Interviewer: How does a nanobody grip a surface where histidine rings and greasy side chains lie among charged residues and loop backbone? That is the problem at this site on a heterokaryon incompatibility domain-containing protein from leotiomyceta, possibly one domain of it.

The target sequence is: MSFKYDTLDPNQRQIRLLSIHRSIVGRGPIHCSLHTVSLDDSPEFEAISYVWGTEDATEHIFLDGNAFYVKPNVAKALYQLRRKSRRRIVWVDTICINQCDIDERNTQVPLMATIYTTAD

The starting nanobody, numbered sequentially rather than by an antibody scheme, is: DVQLVESGGGLVQAGGSLGLSCAASGTISDILTVGWYRQAPGKQREMVATSDRSGTPYYADSAKGRFTISRDNAKNTVYLQMNSLKPEDTAVYYCNYFIKESEFLRDEYWGQGTQVTVSS

Co-folded model of the target and the binder:
Amino acid sequence: MSFKYDTLDPNQRQIRLLSIHRSIVGRGPIHCSLHTVSLDDSPEFEAISYVWGTEDATEHIFLDGNAFYVKPNVAKALYQLRRKSRRRIVWVDTICINQCDIDERNTQVPLMATIYTTAD
Amino acid sequence: DVQLVESGGGLVQAGGSLGLSCAASGTISDILTVGWYRQAPGKQREMVATSDRSGTPYYADSAKGRFTISRDNAKNTVYLQMNSLKPEDTAVYYCNYFIKESEFLRDEYWGQGTQVTVSS
């Protein structure tokens, strides 16, 4: 089974947050999971506002145990954020927004200013 | 609670083959990935092979073409067939399960390890 996004409810100001799971050994593939939350519930997370790069999405991470391909600079950022002792909850647009869904992008992009001001 | 038991390790001559298995017991929830890691003396534990949620294998460069990971979800067992063994493959081999316990809870489980020794 491959990864697929759950639908977001724009009327409830829903966004997705990415949990970067810890790696005790500090090497190996990145394991993440996506969780839908409402901005109205005051979620705690960090925002990754800018992921630089023009390369193709040739690196993979495991998103809920399924391979998910990202650009190399995104993978590098996730490796740098990952901790050995605890998970880390972030927002990053290239993963948290379904980039292939134009309707979702149209409702999520206007929320980005709120996402960055809500983030810690 | 999940317990992992590796078996199949031992002493083998260079060029030989070994099959490792790892049986999981206890409360087995939603298995996201399974894999094999190894640690040689004085070195960090490194990934050898990982099978994602769909069963797609990923191998370290040192293992490609020689090792094959497989899984039997009905028996909660993961296997590593190792062919064309080299002295450099000498290490303690650990199985690893990454399990989704609940929507927000993921747990990583490790076996106690099985020694593989490849003599020249």
């Amino acid at each position: 089974m491959s990864f697929k996004y759950d639908t977001l409810d724009p009327n409830q100001r829903q966004i997705r947050l990415l949990s970067i799971h810890r790696s005790i050994v500090g090497r190996g593939p990145i394991h993440c999971s996506l969780h839908t939350v409402s901005l109205d519930d005051s979620p705690e997370f960090e925002a990754i506002s800018y992921v630089w790069g023009t390369e193709d999405a040739t690196e993979h991470i495991f998103l809920d145990g399924n391979a998910f391909y990202v650009k190399p600079n995104v993978a590098k950022a996730l490796y740098q954020l990952r901790r050995k002792s605890r998970r880390r909850i972030v927002w990053v647009d290239t993963i948290c927004i379904n980039q292939c869904d134009i309707d979702e992008r149209n409702t999520q992009v206007p929320l980005m200013a709120t996402i960055y001001t809500t983030a810690d | 609670d999940v317990q992992l038991v590796e078996s199949g390790g031992g002493l083998v001559q260079a060029g030989g083959s070994l099959g490792l298995s790892c049986a999981a017991s206890g409360t087995i929830s939603d298995i996201l990935t399974v894999g094999w890691y190894r640690q040689a003396p004085g070195k960090q534990r490194e990934m050898v092979a990982t099978s994602d949620r769909s069963g797609t294998p990923y191998y370290a460069d040192s293992a490609k073409g020689r090792f094959t990971i497989s899984r039997d979800n009905a028996k909660n067992t993961v296997y590593l067939q190792m062919n064309s063994l080299k002295p450099e493959d000498t290490a303690v081999y650990y199985c690893n399960y990454f399990i989704k316990e609940s929507e927000f809870l993921r747990d990583e489980y490790w076996g106690q390890g099985t020694q593989v020794t490849v003599s020249s």

Designer: The site spans strands and loops, and the nanobody meets it with all three binding loops, CDR1 to CDR3, and some framework. Every structure and change in binding here is a computational prediction, not a measurement.

Interviewer: The first variant changes the binder's Glu103 to Pro and Glu108 to Trp, both in CDR3. How does it fare?

Designer: It ranks better and becomes the best design so far. Glu108 only grazes target Ile24, whereas Trp lies against Ile24 and His31 and hydrogen-bonds to the Arg22 backbone. Position 103 loses its faint touch on target His35, while binder Thr33 gains a hydrogen bond to target His31. The broad indole plausibly helps, though this pair cannot separate the mutations.

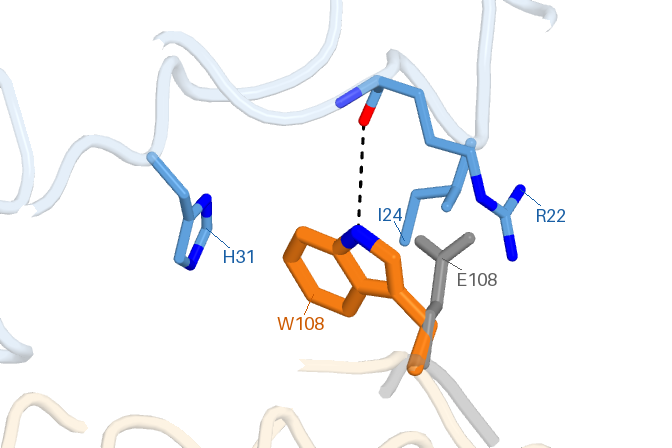
Glu108 to Trp beside target Arg22, Ile24 and His31, with the old side chain gray, the new orange and target residues blue. Each close-up shows one of several predicted models, with close polar atoms joined by dashes; only those that persist from model to model count as bonds in the text.

Interviewer: What about Thr33 to Ser in CDR1, with Arg53 to Lys in CDR2?

Designer: That ranks far worse, with no reliable binding pose. Thr33 normally nestles against target His31, Phe62 and Gly65, and Arg53 hydrogen-bonds to the backbone of target Asp64 and Gly65. Losing either the methyl or the guanidinium group could be responsible.

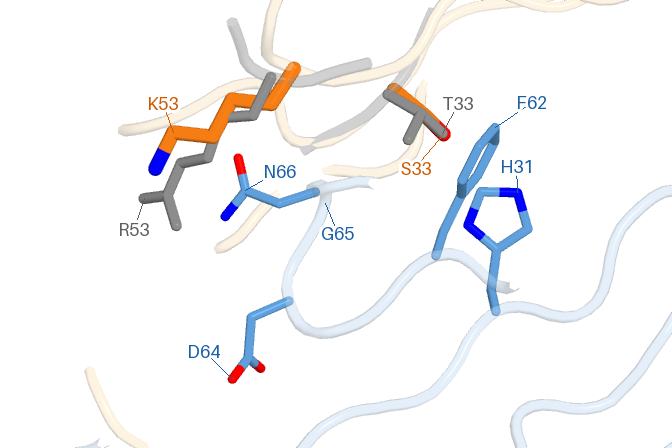
Thr33 to Ser and Arg53 to Lys near target His31, Phe62 and Asp64.

Interviewer: And Phe98 to Tyr, in CDR3?

Designer: It ranks worse. The ring still contacts target His21 and His31, and adds a hydrogen bond to His21. However, binder Thr33 loses its bond to target His31, and binder Asp107 its salt bridge to target Arg22. The hydroxyl seems to disturb more than it adds.

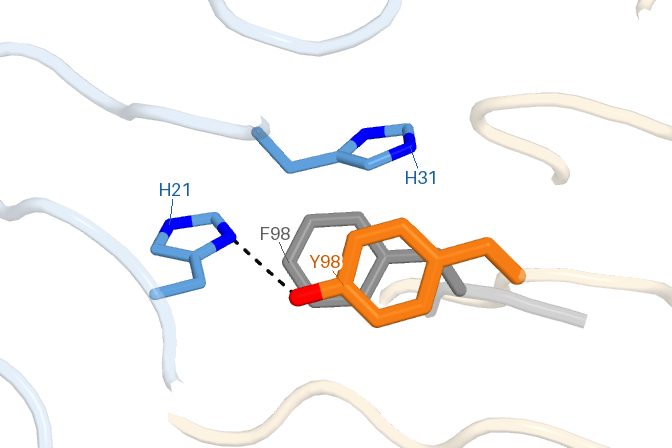
Phe98 to Tyr beside target His21 and His31.

Interviewer: Suppose Thr50 goes to Ser in CDR2, and Phe104 to Tyr in CDR3.

Designer: The pair ranks worse. Thr50 rests on target Phe62, but the smaller Ser only skims it and Pro29. Position 104 loses a marginal contact with target Arg87, and binder Tyr58 leaves target Ala67. Thinner packing is one possible cause.

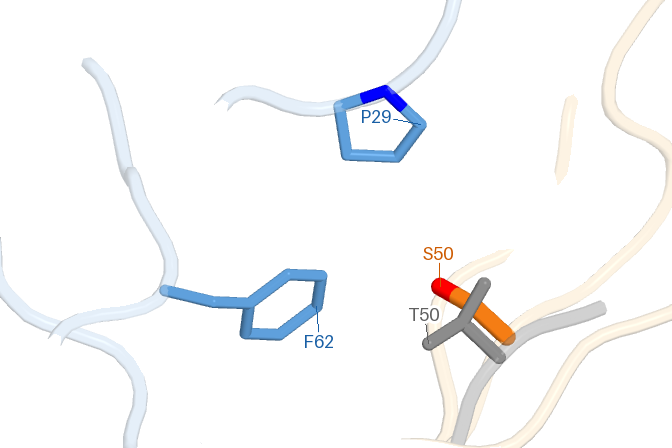
Thr50 to Ser near target Pro29 and Phe62.

Interviewer: How about Leu32 to Phe and Thr33 to Val, both in CDR1?

Designer: Together they rank far worse, and the binder's placement becomes uncertain. Leu32 normally lies against target Asp64 and Gly65, where a ring may fit poorly. Val resembles Thr in shape but cannot hydrogen-bond to target His31. Either could matter.

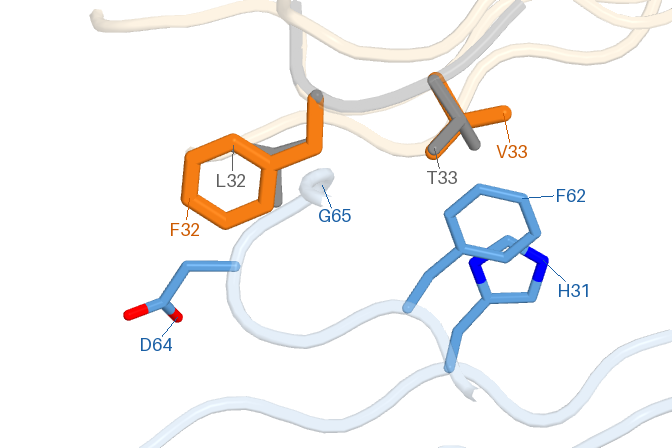
Leu32 to Phe and Thr33 to Val near target His31, Asp64 and Gly65.

Interviewer: Then Thr33 to Ile, with Asp52 to Gly in CDR2?

Designer: This variant ranks far worse, without a dependable pose. Both original residues touch target Phe62. Ile trades a hydroxyl for bulk and Gly removes a side chain, so the damage could come from either.

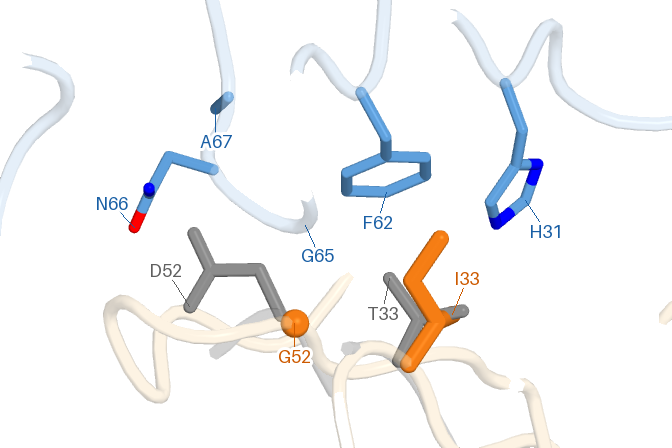
Thr33 to Ile and Asp52 to Gly, laid onto the earlier pose, near target His31 and Phe62.

Interviewer: What does Arg106 to Asn do in CDR3?

Designer: The ranking is about the same, so Arg stays. Asn keeps the contact with target His21 but gives up a hydrogen bond to Ser33 and a salt bridge to Asp64. Binder Asp107 loses its bridge too. These links may be worth little, perhaps because water competes for them.

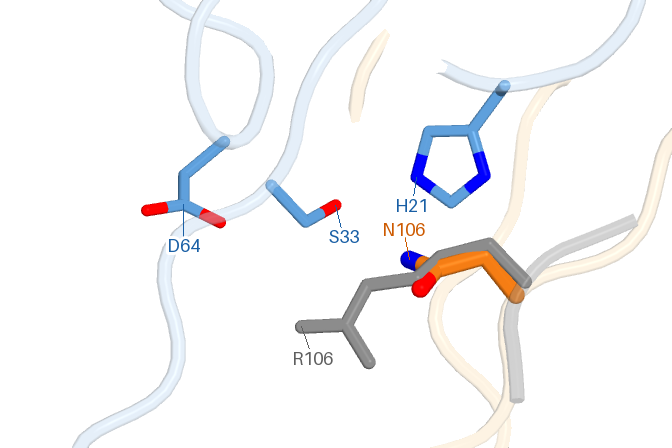
Arg106 to Asn near target His21, Ser33 and Asp64.

Interviewer: And Leu32 to Val alone?

Designer: It ranks far worse, and no trustworthy pose emerges. Val is shorter and branches nearer the backbone, so it may miss target Asp64 and Gly65 or distort CDR1. Being hydrophobic is apparently not enough here.

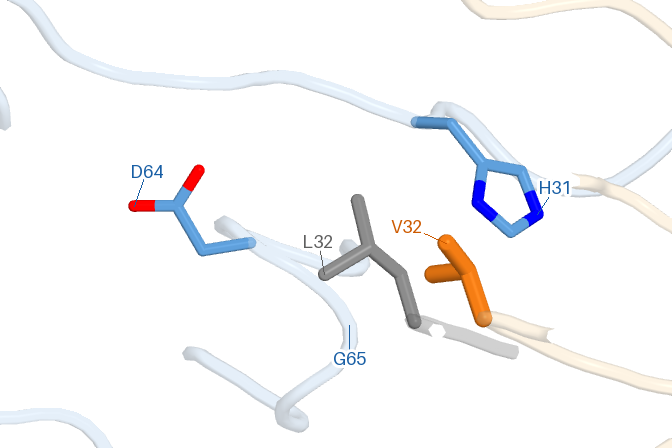
Leu32 to Val near target His31, Asp64 and Gly65.

Interviewer: What happens with Thr33 to Asn and Phe104 to Leu?

Designer: The result ranks far worse. Asn still touches target His31, but loses the hydrogen bond and the contacts with Phe62 and Gly65. Position 104 merely swaps a glancing contact with target Arg87 for one with His35. That casts suspicion on position 33, without isolating it.

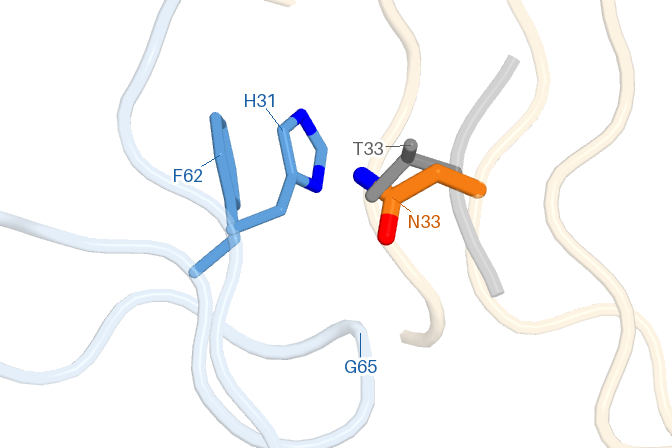
Thr33 to Asn near target His31, Phe62 and Gly65.

Interviewer: And Arg106 to Tyr?

Designer: This one ranks better and is carried forward. Tyr spans target His21, Ser33 and His35, keeping the hydrogen bond to Ser33. The salt bridges to target Asp64 and Arg22 both go, so a ring covering this histidine-rich patch appears more valuable than those charge pairs.

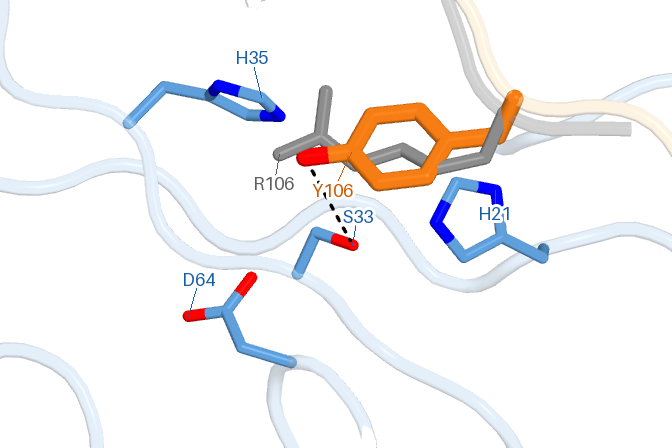
Arg106 to Tyr among target His21, Ser33, His35 and Asp64.

Interviewer: From there, Tyr106 to Val?

Designer: Val ranks worse. It reaches target His21 but neither Ser33 nor His35. Binder Lys100 and Asp107 gain salt bridges to target Asp64 and Arg22, yet these seem not to repay the lost coverage and some weakened CDR2 contacts.

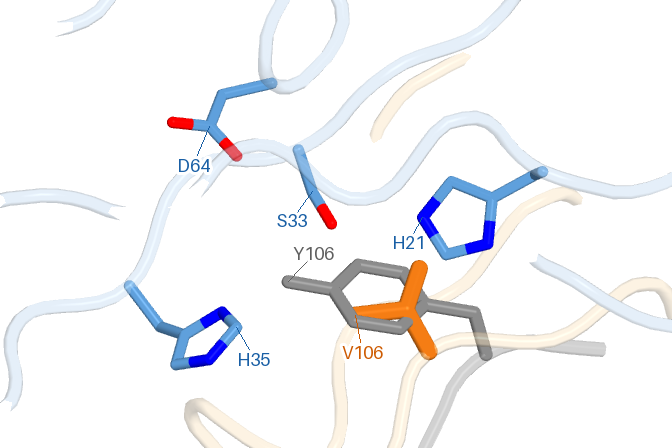
Tyr106 to Val near target His21, Ser33 and His35.

Interviewer: What of Thr50 to Asp and Ser54 to Ala, in CDR2?

Designer: They rank far worse, leaving the pose unresolved. Thr50 normally meets target Phe62, and Ser54 meets target Met1. Burying a carboxylate beside a nonpolar ring would be costly, although Ala may contribute as well.

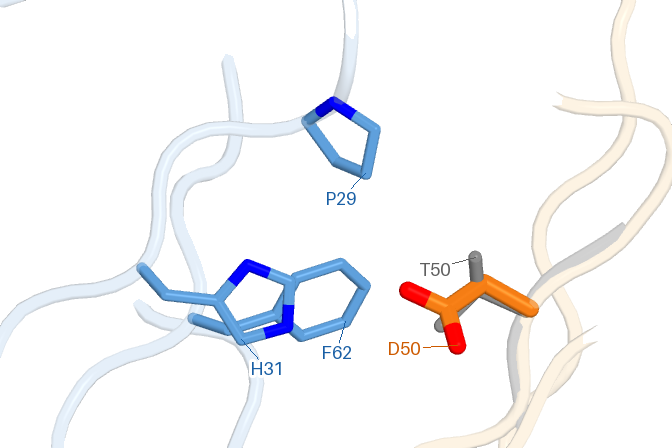
Thr50 to Asp, laid onto the earlier pose, near target Pro29, His31 and Phe62.

Interviewer: And Thr50 to Ile with Ser54 to Asn?

Designer: That ranks about level and is not kept. Ile adds target Pro29 to the Phe62 contact, and Asn hydrogen-bonds to target Asn66 and the Met1 backbone. Meanwhile binder Asp52 loses a bond to the target's Ala67 backbone, and binder Arg53 leaves target Asn66. Gains and losses may cancel.

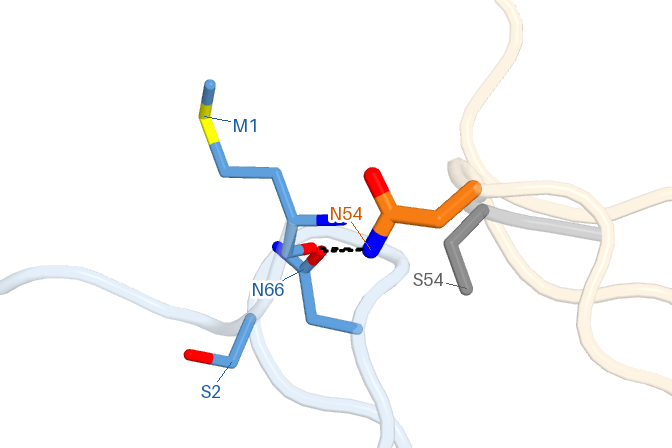
Ser54 to Asn near target Met1, Ser2 and Asn66.

Interviewer: What if Trp108 returns to Glu?

Designer: The design ranks far worse. Glu touches target Ser23 and hydrogen-bonds to the Ile24 backbone, but loses the ring's packing against Ile24 and His31. Binder Tyr37 and Met47 also leave target Val25 and Pro29. This single mutation isolates Trp108 as important, probably for its large nonpolar face.

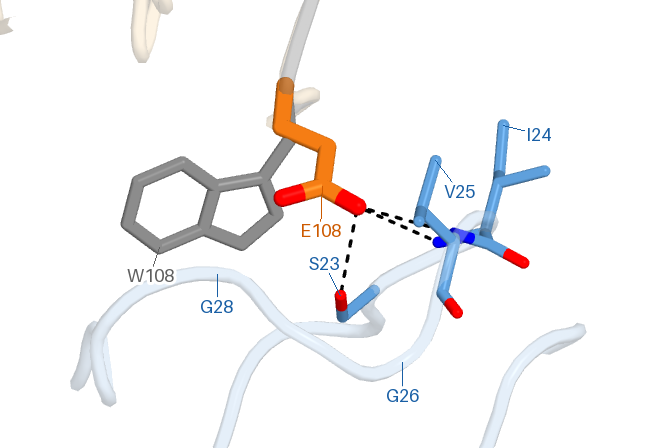
Trp108 to Glu near target Ser23, Ile24 and Val25, with the old binder laid onto the new pose.

Interviewer: How does Pro57 to Gly in CDR2 go with Phe104 to Tyr?

Designer: The combination ranks better, making it the best design so far. Position 57 has no lasting target contact either way, and position 104 trades packing on target His35 for a light touch on Arg87. The contacts do not explain the gain. Tyr104 also appears in an earlier, worse variant, so neither mutation can take the credit.

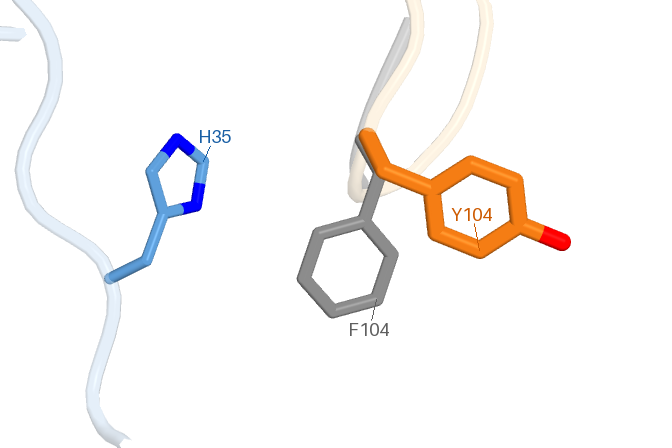
Phe104 to Tyr beside target His35.

Interviewer: What about Arg53 to Gln and Tyr58 to Ser, in CDR2?

Designer: That variant ranks far worse. Gln keeps the backbone bond to target Gly65 and adds a hydrogen bond to Asn66, but loses the one to Asp64. Tyr58 covers target His60, Phe62 and Ala67, whereas Ser just brushes His60. Either loss could be costly.

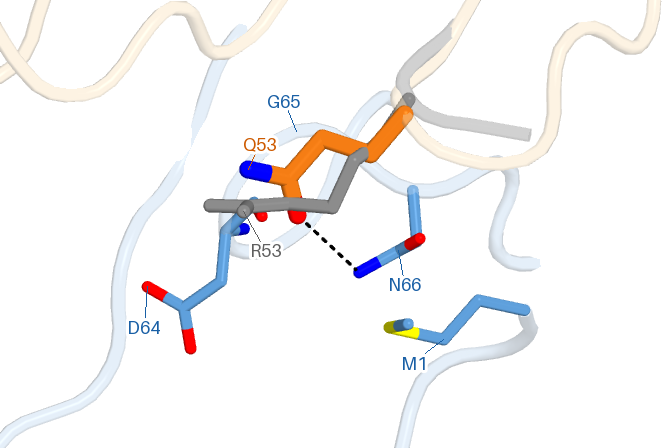
Arg53 to Gln near target Asp64, Gly65 and Asn66.

Interviewer: And Thr33 to Val with Asp52 to Tyr?

Designer: It ranks far worse, with no credible pose. Val cannot supply Thr's hydrogen bond to target His31, and Tyr may crowd target Phe62, which the smaller Asp touches. Their effects cannot be separated.

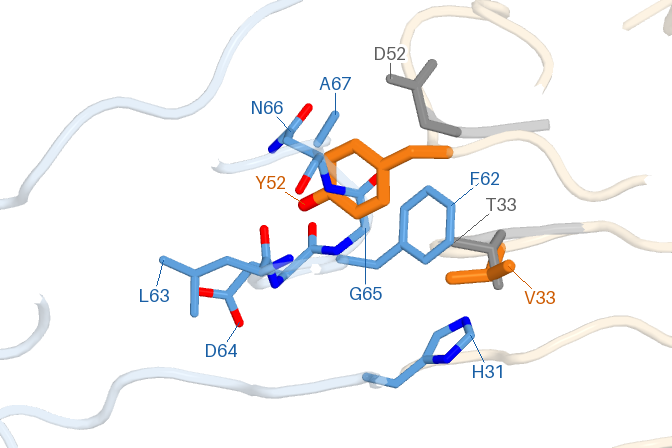
Thr33 to Val and Asp52 to Tyr, laid onto the earlier pose, near target His31 and Phe62.

Interviewer: Suppose Tyr106 goes to Arg and Trp108 to Glu.

Designer: Restoring those starting residues ranks far worse, and the binder shifts. Arg makes only a fleeting contact with target Arg87, while Glu forms a salt bridge to target Arg22. Neither seems to replace the rings' coverage of target His21, Ile24, His31 and His35.

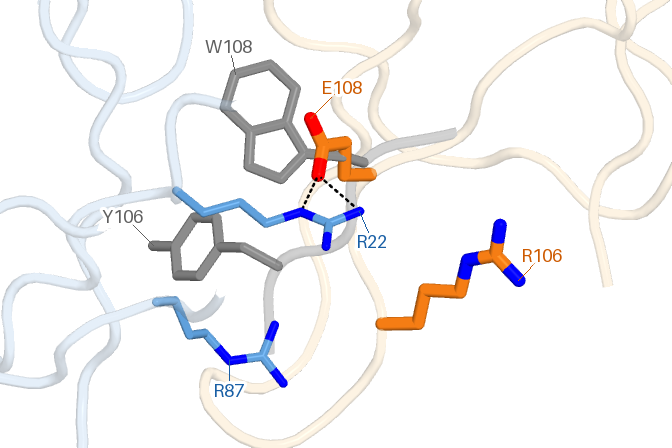
Tyr106 to Arg and Trp108 to Glu near target Arg22 and Arg87, with the old binder laid onto the new pose.

Interviewer: And Tyr106 to Ala?

Designer: Ala ranks worse. It scarcely reaches target His21 and loses Ser33 and His35. The same salt bridges appear as with Val, again apparently too little to make up for the ring and its hydroxyl.

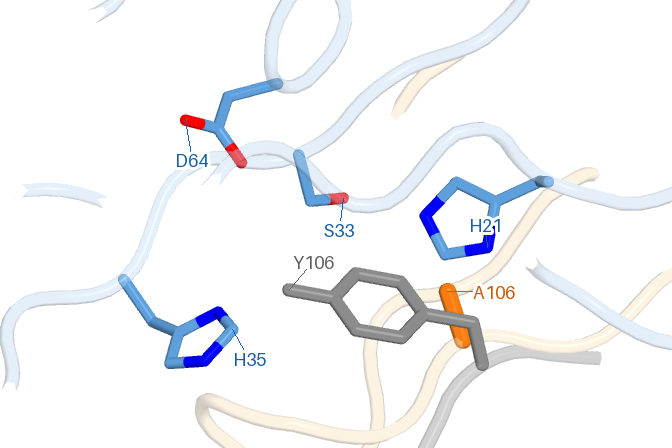
Tyr106 to Ala near target His21, Ser33 and His35.

Interviewer: Which design comes out best overall?

Designer: The one with Pro57 to Gly, Glu103 to Pro, Phe104 to Tyr, Arg106 to Tyr and Glu108 to Trp. It ranks far better than the start, with a confidently predicted interface.

Its sequence is: DVQLVESGGGLVQAGGSLGLSCAASGTISDILTVGWYRQAPGKQREMVATSDRSGTGYYADSAKGRFTISRDNAKNTVYLQMNSLKPEDTAVYYCNYFIKESPYLYDWYWGQGTQVTVSS

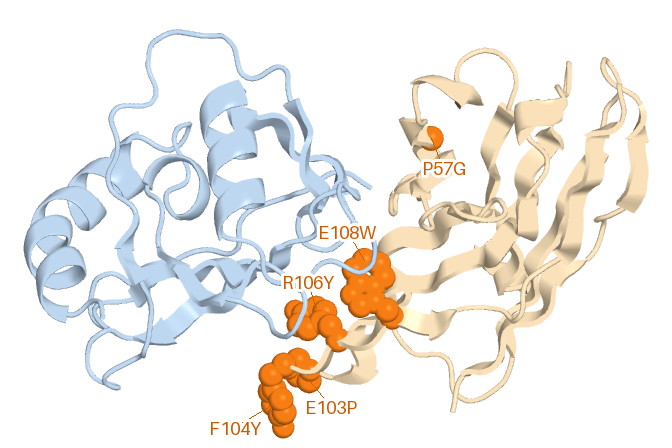
The final complex, with the target pale blue, the binder pale orange and the changed side chains as orange spheres.

Interviewer: So what does this target want from a binder?

Designer: The predictions favor aromatic coverage from CDR3: Trp108 against target Ile24 and His31, Tyr106 across target His21, Ser33 and His35, and Phe98, without a hydroxyl, against target His21 and His31. Framework residues support this along target Ile24, Val25 and Pro29.

Around target Phe62 and its neighboring loop, they favor keeping Leu32, the small hydrogen-bonding Thr33, compact Asp52, long Arg53 and aromatic Tyr58, with an uncharged, branched residue at 50. Of those, only Leu32 is tested alone, though every variant changing Thr33 ranks far worse. The predictions argue against shortening Leu32, putting small residues at 106, or trading the CDR3 rings for charges, even when new salt bridges form.